# Shaping an antibody interface against a BP74 domain protein

The starting design is an antibody Fv that sits mainly on the loops of a BP74 N-terminal domain-containing protein from Pseudomonadota. All structures and binding outcomes here are computed, and none has been tested by experiment.

Target: MTENAYFAFWQASPDGIVNTFFFKLTDPAKIAEARAILADTSLIRRHVHGTIRQSRVAYNPNWSFHIDPESVGFFERQIEVCDANMAHIDSRLDEVGGSFLPRSFWCPWSSAIAAEVTHLVEPETEKLKI

Starting design: VH: QVQLVQSGAEVKKPGASVKVSCKASGYTLTSLVINWVRQAPGQGLEWMGWIIPELRLTDYAQKVQGRVTMTADTSTSTAYMDLRSLRSDDTAVYYCARFPGGRLEYSPNVWGQGTTVTVSS VL: DIVMTQTPLSLSVTPGQPASISCKSSQSQLYFNGYNYPYWYLQKPGQPPQLLIYEVSYLDSGVPDRFSGSGSGTDFTLKISRVEAEDVGIYYCMQYGDGKYTFGQGTKVEIK

The two are predicted to dock like this:
């Protein structure tokens, strides 16, 4: 039986507004990794990357896209060819995977994993209860 | 100091393949992006593609899509560019390079010395 | 694919005189994160390209301040306030867009 867990990461916009993005993990090893990062503040600069899917999901209600749960990884070093702001992605979503963010891969280096929100997600609907 | 050292010159016949290596020294090849650029005799620079070594993620120029494979071996700090089905117009100097990553984690521009590939019948 | 068009393709300059090279992108690129701004390279004879300017107008380390860059949208310019003999070579603009890097055709700068 597959355990699902839900997490948040932050990203500051150029105008100083902090945006929050929610993502789902289905791989037990990745869930354990995310929990270890959150428990140990010495693991600084752990950022979140993955493949964009161009559909809305109930656990990420602020955005019209999500990260494929099975594609999520964590990284430390800047990767310039896949870096982008989430609001910018939302405004150019129809270009993702073609002229913008090739392969639909997103590596927001300015992001920071922030919290586990599994307890805020309704299991039957996956709706985030804010 | 970071250096990118490339394999030696190659002479090939049409239809053959060539694999050029690019070894990082003085720094690990855990650099985030390695680019390949070629230059035919008397011509301008032509970008061929990039690879993210840690993720094995690549993107290629349309002109060489289907004929090129870029790989990396992080344990030996070496990137590779394999170009297949060679034609005479593939004759060029091939460079590996790091482009600057940006102001937040700037790294110096670094180019390999170049590898001359000659394709002749 | 994005095309970067440089003008002129060849430039013959008296030493000490200014030079200006234009680079135009075929598509407007919106640069919201700073990573997609144009770069300028100089390739001296027999050498790999060397970086002059990154992100439109920032000089790379060790580049003389007689070099400057400017521009926005689709139009970018490299200026040399006083051309010296060591500035001879081929100048390229480069931009990341549509998931790919693209070089201009190059501008050959020679001394009269």
């Amino acid at each position: 039986m597959t355990e699902n867990a839900y997490f948040a990461f932050w990203q500051a916009s150029p105008d100083g507004i902090v945006n929050t993005f929610f993502f789902k993990l289905t791989d037990p090893a990745k869930i354990a990794e995310a929990r270890a990062i959150l428990a140990d503040t010495s693991l600084i600069r752990r950022h979140v990357h993955g493949t964009i899917r161009q559909s809305r999901v109930a656990y990420n209600p602020n955005w019209s896209f999500h990260i494929d749960p099975e594609s999520v990884g964590f990284f430390e070093r800047q990767i310039e060819v896949c870096d982008a702001n989430m609001a910018h992605i939302d405004s150019r979503l129809d270009e993702v995977g073609g002229s913008f963010l090739p392969r639909s891969f997103w590596c927001p280096w300015s992001s920071a994993i922030a919290a586990e929100v599994t307890h805020l997600v309704e299991p039957e609907t996956e709706k985030l209860k804010i | 100091q970071v250096q990118l050292v490339q394999s030696g010159a190659e002479v090939k016949k049409p239809g053959a393949s060539v694999k050029v290596s690019c070894k990082a020294s003085g720094y690990t090849l855990t650099s985030l992006v390695i680019n390949w650029v070629r230059q035919a005799p008397g011509q301008g620079l032509e970008w061929m593609g990039w690879i993210i070594p840690e993720l094995r993620l690549t993107d290629y120029a349309q002109k060489v899509q289907g004929r090129v494979t870029m790989t990396a071996d992080t344990s030996t700090s070496t990137a590779y560019m394999d170009l297949r089905s060679l034609r005479s117009d593939d004759t060029a100097v091939y460079y590996c390079a790091r482009f600057p990553g940006g102001r937040l984690e700037y790294s110096p521009n670094v180019w390999g010395q170049g590898t001359t590939v000659t394709v002749s019948s | 694919d994005i095309v970067m068009t440089q003008t002129p393709l060849s430039l013959s300059v008296t030493p000490g005189q200014p030079a200006s090279i234009s680079c135009k992108s075929s598509q407007s690129q919106l640069y919201f994160n700073g990573y997609n701004y144009p770069y300028w390279y100089l390739q001296k004879p027999g050498q790999p390209p060397q970086l002059l300017i990154y992100e439109v107008s920032y000089l790379d380390s060790g580049v003389p301040d007689r070099f400057s860059g400017s521009g926005s949208g689709t139009d970018f310019t490299l200026k040399i306030s006083r051309v010296e003999a060591e500035d001879v070579g081929i100048y390229y603009c480069m931009q990341y867009g549509d998931g790919k890097y693209t070089f201009g055709q190059g501008t050959k700068v020679e001394i009269k």

Numbering is sequential along each chain, not by an antibody scheme. Target Val81 is surrounded by heavy-chain Val33, Trp50 and Ile52 and light-chain Tyr96 and Tyr101. Nearby, heavy-chain CDR-H2 rests against target Arg103 and Phe105, CDR-H3 meets target Gln78 and Trp109, and light-chain CDR-L1 reaches target Asp83 and His88.

Each round mutates the working design, the best so far, and is judged against it.

## Round 1

Heavy-chain T28Q and F99H accompany light-chain G97T. Thr28 grazes target Arg77, Phe99 grazes target Glu80, and Gly97 has no consistent contact.

The set is expected to reduce affinity sharply and is dropped. No reliable pose emerges, and the sparse original contacts do not explain so large a loss.

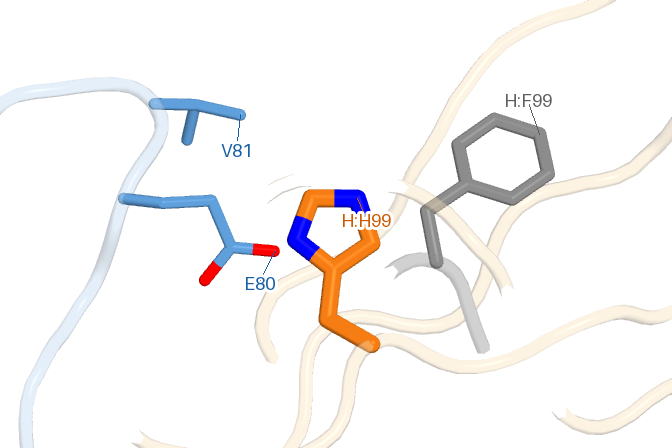
Heavy-chain F99H is overlaid on the earlier pose near target Glu80 and Val81, with the old side chain gray, the new one orange and target residues blue. Only one of the repeated predictions is pictured each time, with dashes for its possible hydrogen bonds; some don't hold up in repeat predictions, and the text doesn't count them.

## Round 2

Heavy-chain G101D replaces a CDR-H3 glycine that brushes target Gln78 and Glu80.

This mutation is expected to reduce affinity, so glycine stays. The pose becomes uncertain. Aspartate may crowd the site, repel target Glu80 or restrict a loop that needs glycine's flexibility.

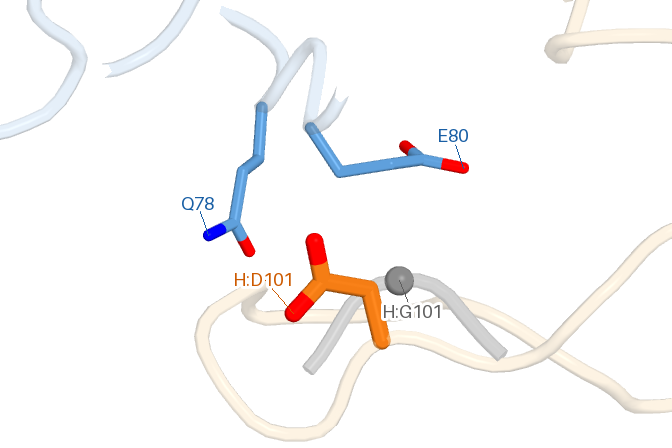
Heavy-chain G101D is overlaid on the earlier pose beside target Gln78 and Glu80.

## Round 3

The heavy chain takes L55T, T58Y and E105N. Leu55 lies against target Phe105, and Thr58's backbone hydrogen-bonds to target Arg103. Glu105 bonds to the backbone of target Gln78 and touches target Trp109.

Together they are predicted to reduce affinity and are discarded. The variant cannot be placed reliably. Shorter side chains at 55 and 105 might weaken both patches.

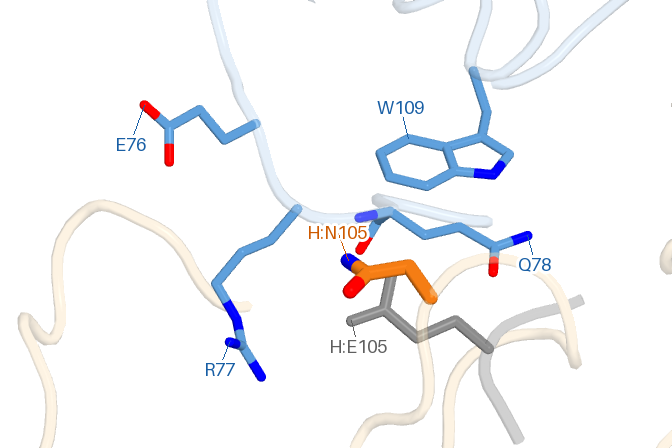
Heavy-chain E105N appears with target Glu76, Arg77, Gln78 and Trp109.

## Round 4

Heavy-chain T28D and W50I join light-chain N33F. Thr28 skims target Arg77, Trp50 presses on target Val81, and Asn33 hydrogen-bonds to the backbone of target Asp83.

A large reduction in affinity is expected, and none is kept. No dependable pose is found, so lost aromatic packing around target Val81 is only a candidate explanation.

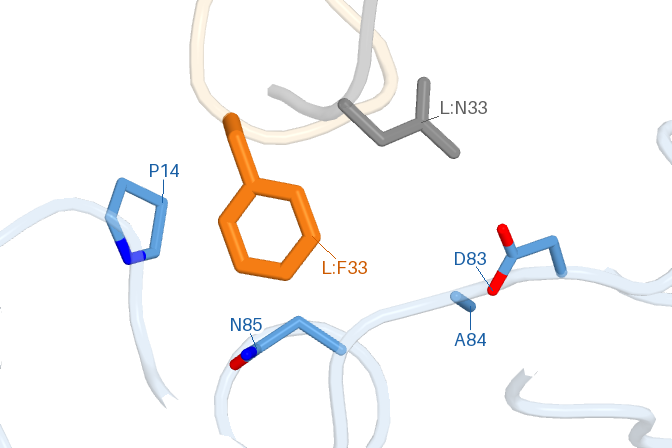
Light-chain N33F is overlaid on the earlier pose near target Pro14, Asp83, Ala84 and Asn85.

## Round 5

Heavy-chain L55F and T58W come with light-chain N33Y. The old residues contact target Phe105, Arg103 and Asp83, respectively.

This combination is expected to enhance affinity and becomes the working design. Phe55 spans target His49, Ile79 and Phe105, while Trp58 keeps the backbone bond and adds packing against target Arg103. Tyr33 makes only glancing contacts. Elsewhere, light-chain Tyr101 gains a hydrogen bond to target Glu80, and light-chain Asp98 leaves target Ser99. Broader aromatic coverage plausibly helps, though no mutation is isolated.

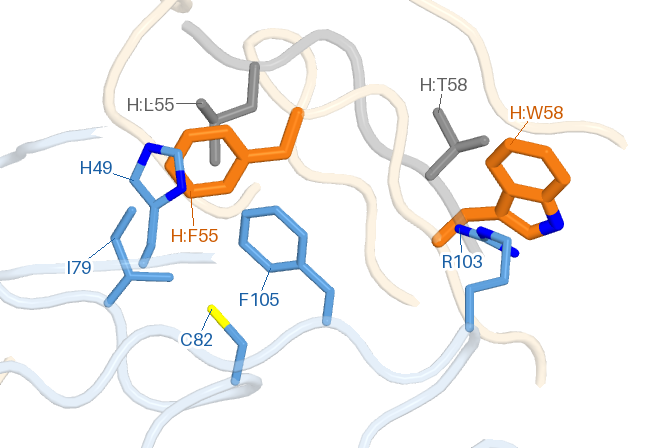
Heavy-chain L55F and T58W appear with target His49, Ile79, Arg103 and Phe105.

## Round 6

Heavy-chain G102T and L104T accompany light-chain Y35K. Gly102's backbone bonds to target Gln78, and Leu104 rests on target Trp109. Tyr35 hydrogen-bonds to target Gln78 and Asp83 and touches target Glu80.

Predicted affinity is reduced, so the working design stands. Thr102 still bonds to target Gln78, but Thr104 scarcely reaches the target and Lys35 has no stable partner. Lost packing at those two sites probably contributes.

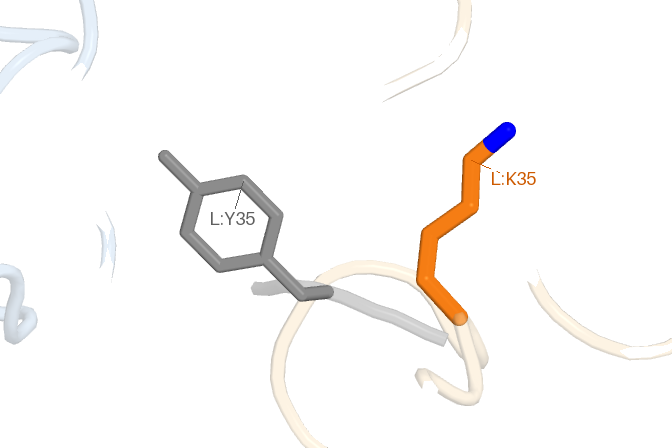
Light-chain Y35K is shown with the old binder overlaid on the new pose and no target residue near enough to draw.

## Round 7

Light-chain Y31N changes a tyrosine that only brushes target His88.

Affinity is expected to stay about the same, and the mutation is not adopted. Asn31 makes no lasting contact. Light-chain Asp98 regains target Ser99, while light-chain Tyr35 loses its packing against target Glu80. The ring at 31 appears dispensable.

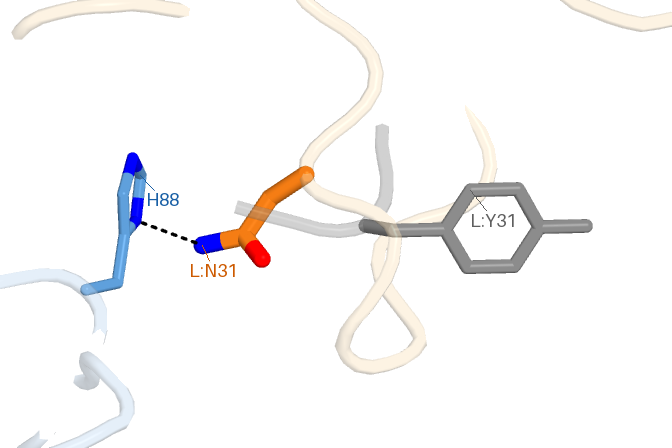
Light-chain Y31N appears with target His88.

## Round 8

Heavy-chain S31E joins light-chain Y35K and D98E. Ser31 grazes target Arg77, and Tyr35 engages target Gln78, Glu80 and Asp83. Asp98 forms a salt bridge with target Arg92, close to the like-charged target Glu95.

Little change in affinity is predicted, and the set is left behind. Glu31 lies against target Phe75 and Arg77 and bonds to the target backbone at Glu76 and Arg77. Glu98 preserves the salt bridge, while Lys35 disengages. Gains and losses may cancel.

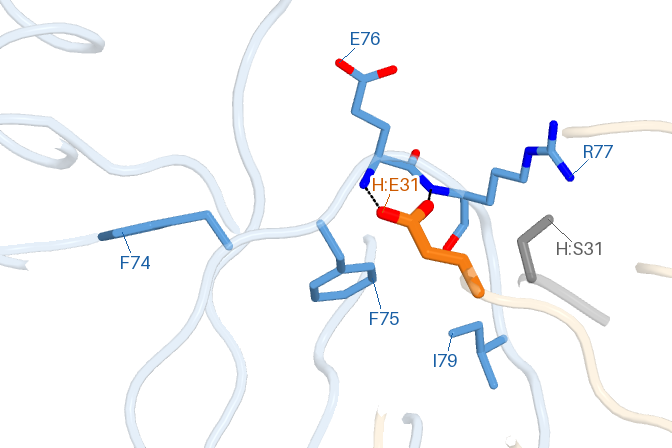
Heavy-chain S31E appears with target Phe74, Phe75, Glu76, Arg77 and Ile79.

## Round 9

Heavy-chain L32K comes with light-chain F32I and Y33W. Leu32 has no regular target partner, Phe32 leans on target His88, and Tyr33 skims target Asp83, Ala84 and His88.

These mutations are expected to reduce affinity and are dropped. The pose is unresolved. Altered loop shapes or lost aromatic contact could be responsible.

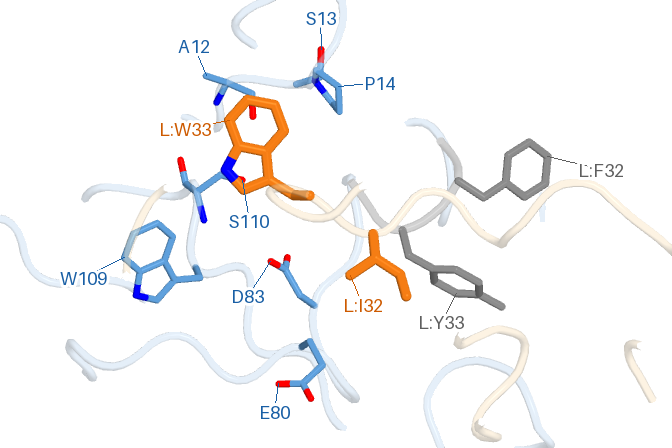
Light-chain Y33W and F32I are overlaid on the earlier pose near target Pro14, Asp83, Trp109 and Ser110.

## Round 10

Heavy-chain S31E is now made alone, replacing the serine that grazes target Arg77.

It is expected to enhance affinity and is carried forward. Glu31 repeats its round 8 contacts and forms a salt bridge with target Arg45, while light-chain Asp98 regains target Ser99. Glutamate's reach and hydrogen bonding apparently outweigh the nearby negative charge of target Glu76. This also suggests that the light-chain pair in round 8 offsets a useful mutation.

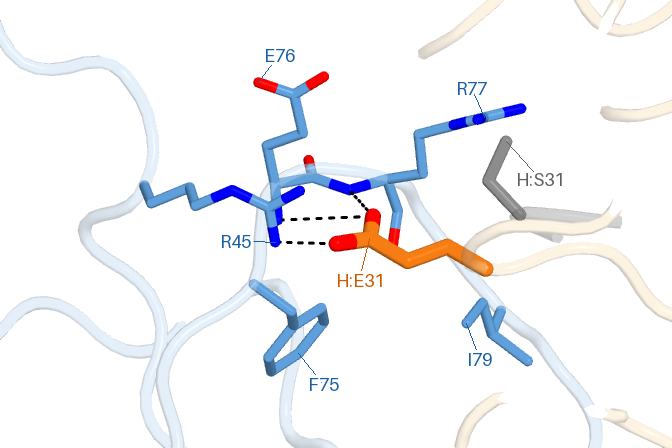
Heavy-chain S31E appears with target Arg45, Phe75, Glu76 and Arg77.

## Round 11

Heavy-chain T28S accompanies light-chain G34H and D98Y. Thr28 now lacks a steady contact, Gly34 brushes target Gln78, and Asp98 pairs with target Arg92 while touching target Ser99.

The prediction is reduced affinity, so the set is discarded. Ser28 stays unengaged, and His34 meets target Glu80. Tyr98 keeps the same partners but trades the salt bridge for a hydrogen bond. Losing that charge pair may matter, as may the packing lost between heavy-chain Glu105 and target Gln78.

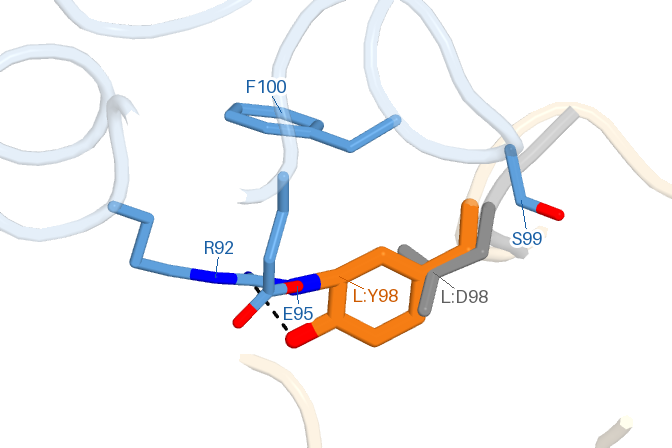
Light-chain D98Y appears with target Arg92, Glu95, Ser99 and Phe100.

## Round 12

Heavy-chain F55I replaces the ring spanning target His49, Ile79 and Phe105.

The swap is expected to reduce affinity, and Phe55 stays. Ile55 reaches only target Phe105, and some packing against target Gln78 and Glu80 disappears elsewhere. Hydrophobicity alone seems insufficient here, since a flat ring covers more of this patch than a short, branched side chain.

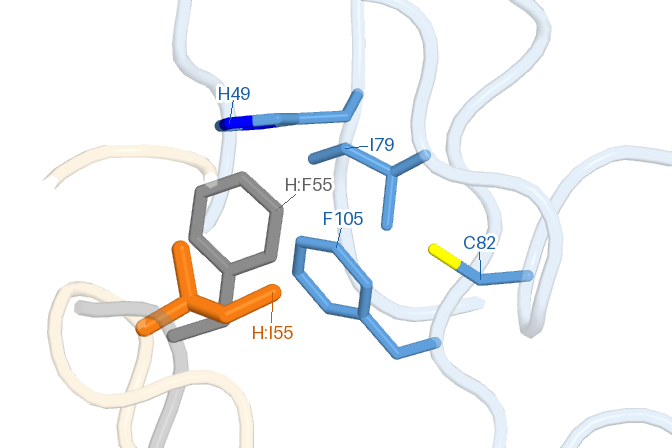
Heavy-chain F55I appears with target His49, Ile79, Cys82 and Phe105.

## Round 13

Heavy-chain L57F joins light-chain Y31N and Y96V. Leu57 touches target Cys82, Arg103 and Phe105, and Tyr31 has no steady partner. Tyr96 rests against target Val81 and bonds to its backbone.

Predicted affinity is greatly reduced, and nothing is retained. No trustworthy pose results. Valine cannot supply tyrosine's side-chain hydrogen bond, and Phe57 might crowd its site, but their effects cannot be separated.

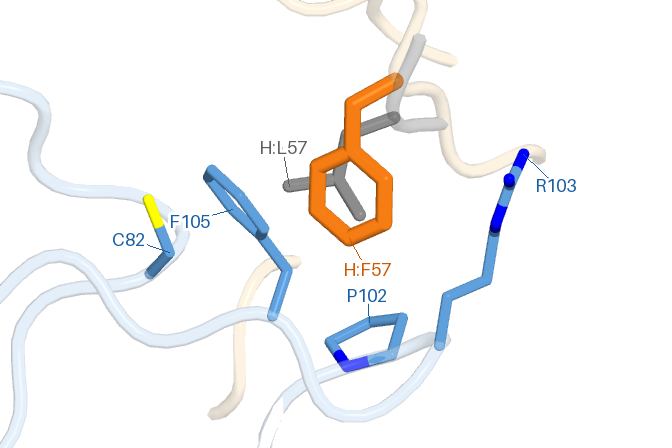
Heavy-chain L57F appears with target Cys82, Pro102, Arg103 and Phe105.

## Round 14

Heavy-chain W50M comes with light-chain F32I and Y101W. Trp50 and Tyr101 both flank target Val81, and Tyr101 also bonds to target Glu80. Phe32 now has no consistent contact.

The trio is expected to reduce affinity severely and is dropped. Its placement is uncertain, but reshaping two walls of the pocket around target Val81 is a plausible cause.

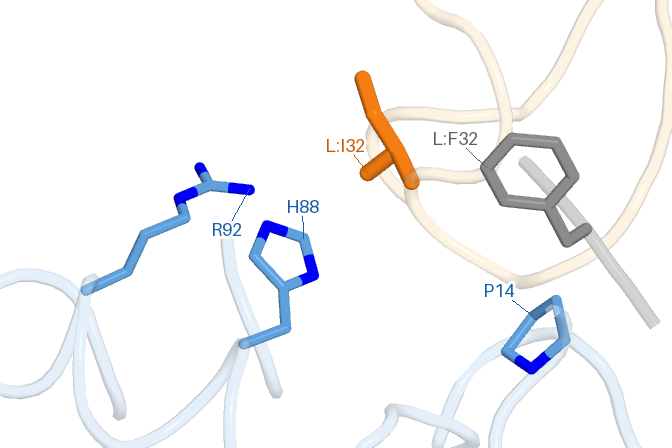
Light-chain F32I is overlaid on the earlier pose near target Pro14, His88 and Arg92.

## Round 15

Heavy-chain W50I and L104T accompany light-chain Y35N. Trp50 contacts target Val81, Leu104 contacts target Trp109, and Tyr35 meets target Gln78, Glu80 and Asp83.

A steep reduction in affinity is expected, leaving the working design unchanged. Ile50 still touches target Val81, but Thr104 disengages and Asn35 only grazes target Gln78. The pose shifts, giving heavy-chain Phe55 extra contacts while heavy-chain Glu31 loses its bonds to the target backbone. The smaller side chains may let the antibody slide.

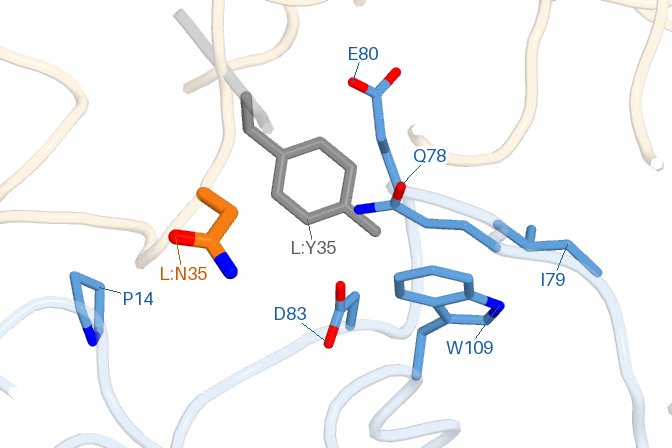
Light-chain Y35N appears with target Gln78, Glu80, Asp83 and Trp109.

## Round 16

Heavy-chain L57V joins light-chain Y31N and F32Y. Leu57 touches target Cys82, Arg103 and Phe105, while neither light-chain residue has a stable partner.

The set is expected to enhance affinity and is kept. Val57 retains target Arg103 and Phe105, Asn31 stays unengaged, and Tyr32 settles against target Asn85. Light-chain Tyr35 and Tyr101 lose some packing. Since Y31N alone is about neutral in round 7, the compact valine or the more polar ring may account for the gain, though neither is isolated.

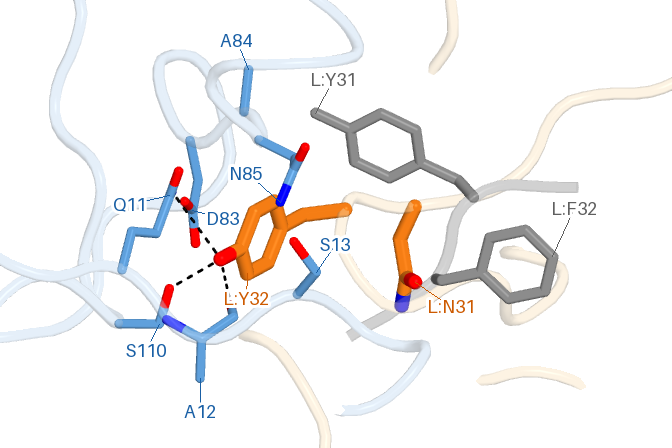
Light-chain F32Y and Y31N appear near target Ser13, Asp83, Asn85 and Ser110, with the old binder overlaid on the new pose.

## What this target wants from a binder

The round 16 design is the best overall, with predicted affinity greatly enhanced over the start. It carries heavy-chain S31E, L55F, L57V and T58W and light-chain Y31N, F32Y and N33Y.

Final design: VH: QVQLVQSGAEVKKPGASVKVSCKASGYTLTELVINWVRQAPGQGLEWMGWIIPEFRVWDYAQKVQGRVTMTADTSTSTAYMDLRSLRSDDTAVYYCARFPGGRLEYSPNVWGQGTTVTVSS VL: DIVMTQTPLSLSVTPGQPASISCKSSQSQLNYYGYNYPYWYLQKPGQPPQLLIYEVSYLDSGVPDRFSGSGSGTDFTLKISRVEAEDVGIYYCMQYGDGKYTFGQGTKVEIK

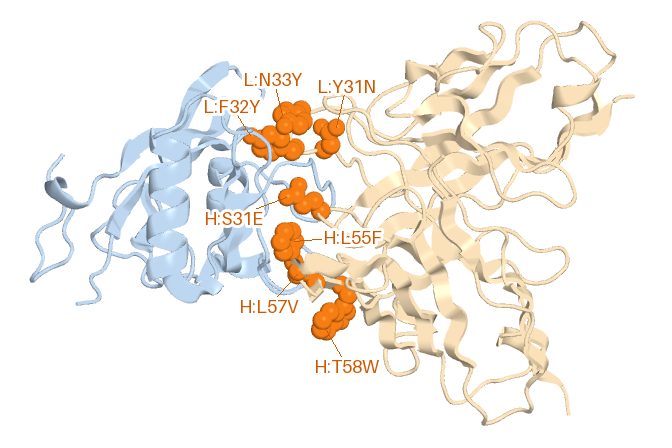
The final complex shows the target in pale blue and the binder in pale orange, with side chains that differ from the start as orange spheres.

The predictions favor a hydrophobic, largely aromatic pocket around target Val81, built from heavy-chain Val33, Trp50 and Ile52 and light-chain Tyr96 and Tyr101. The two tyrosines also supply hydrogen bonds.

Single mutations give the clearest support to heavy-chain Glu31, which reaches the target backbone at Glu76 and Arg77, and heavy-chain Phe55, which covers target His49, Ile79 and Phe105. Heavy-chain Val57 and Trp58 and light-chain Tyr32 and Tyr33 are favored only as members of combinations. In the final model, heavy-chain Leu104 covers target Trp109, while two acids, heavy-chain Glu105 and light-chain Asp98, pair with target Arg77 and Arg92, respectively.

The predictions disfavor aspartate in place of heavy-chain Gly101 and isoleucine in place of heavy-chain Phe55. Less directly, grouped mutations argue against replacing the pocket aromatics, shortening heavy-chain Leu104, removing the ring of light-chain Tyr35 or neutralizing those two acids.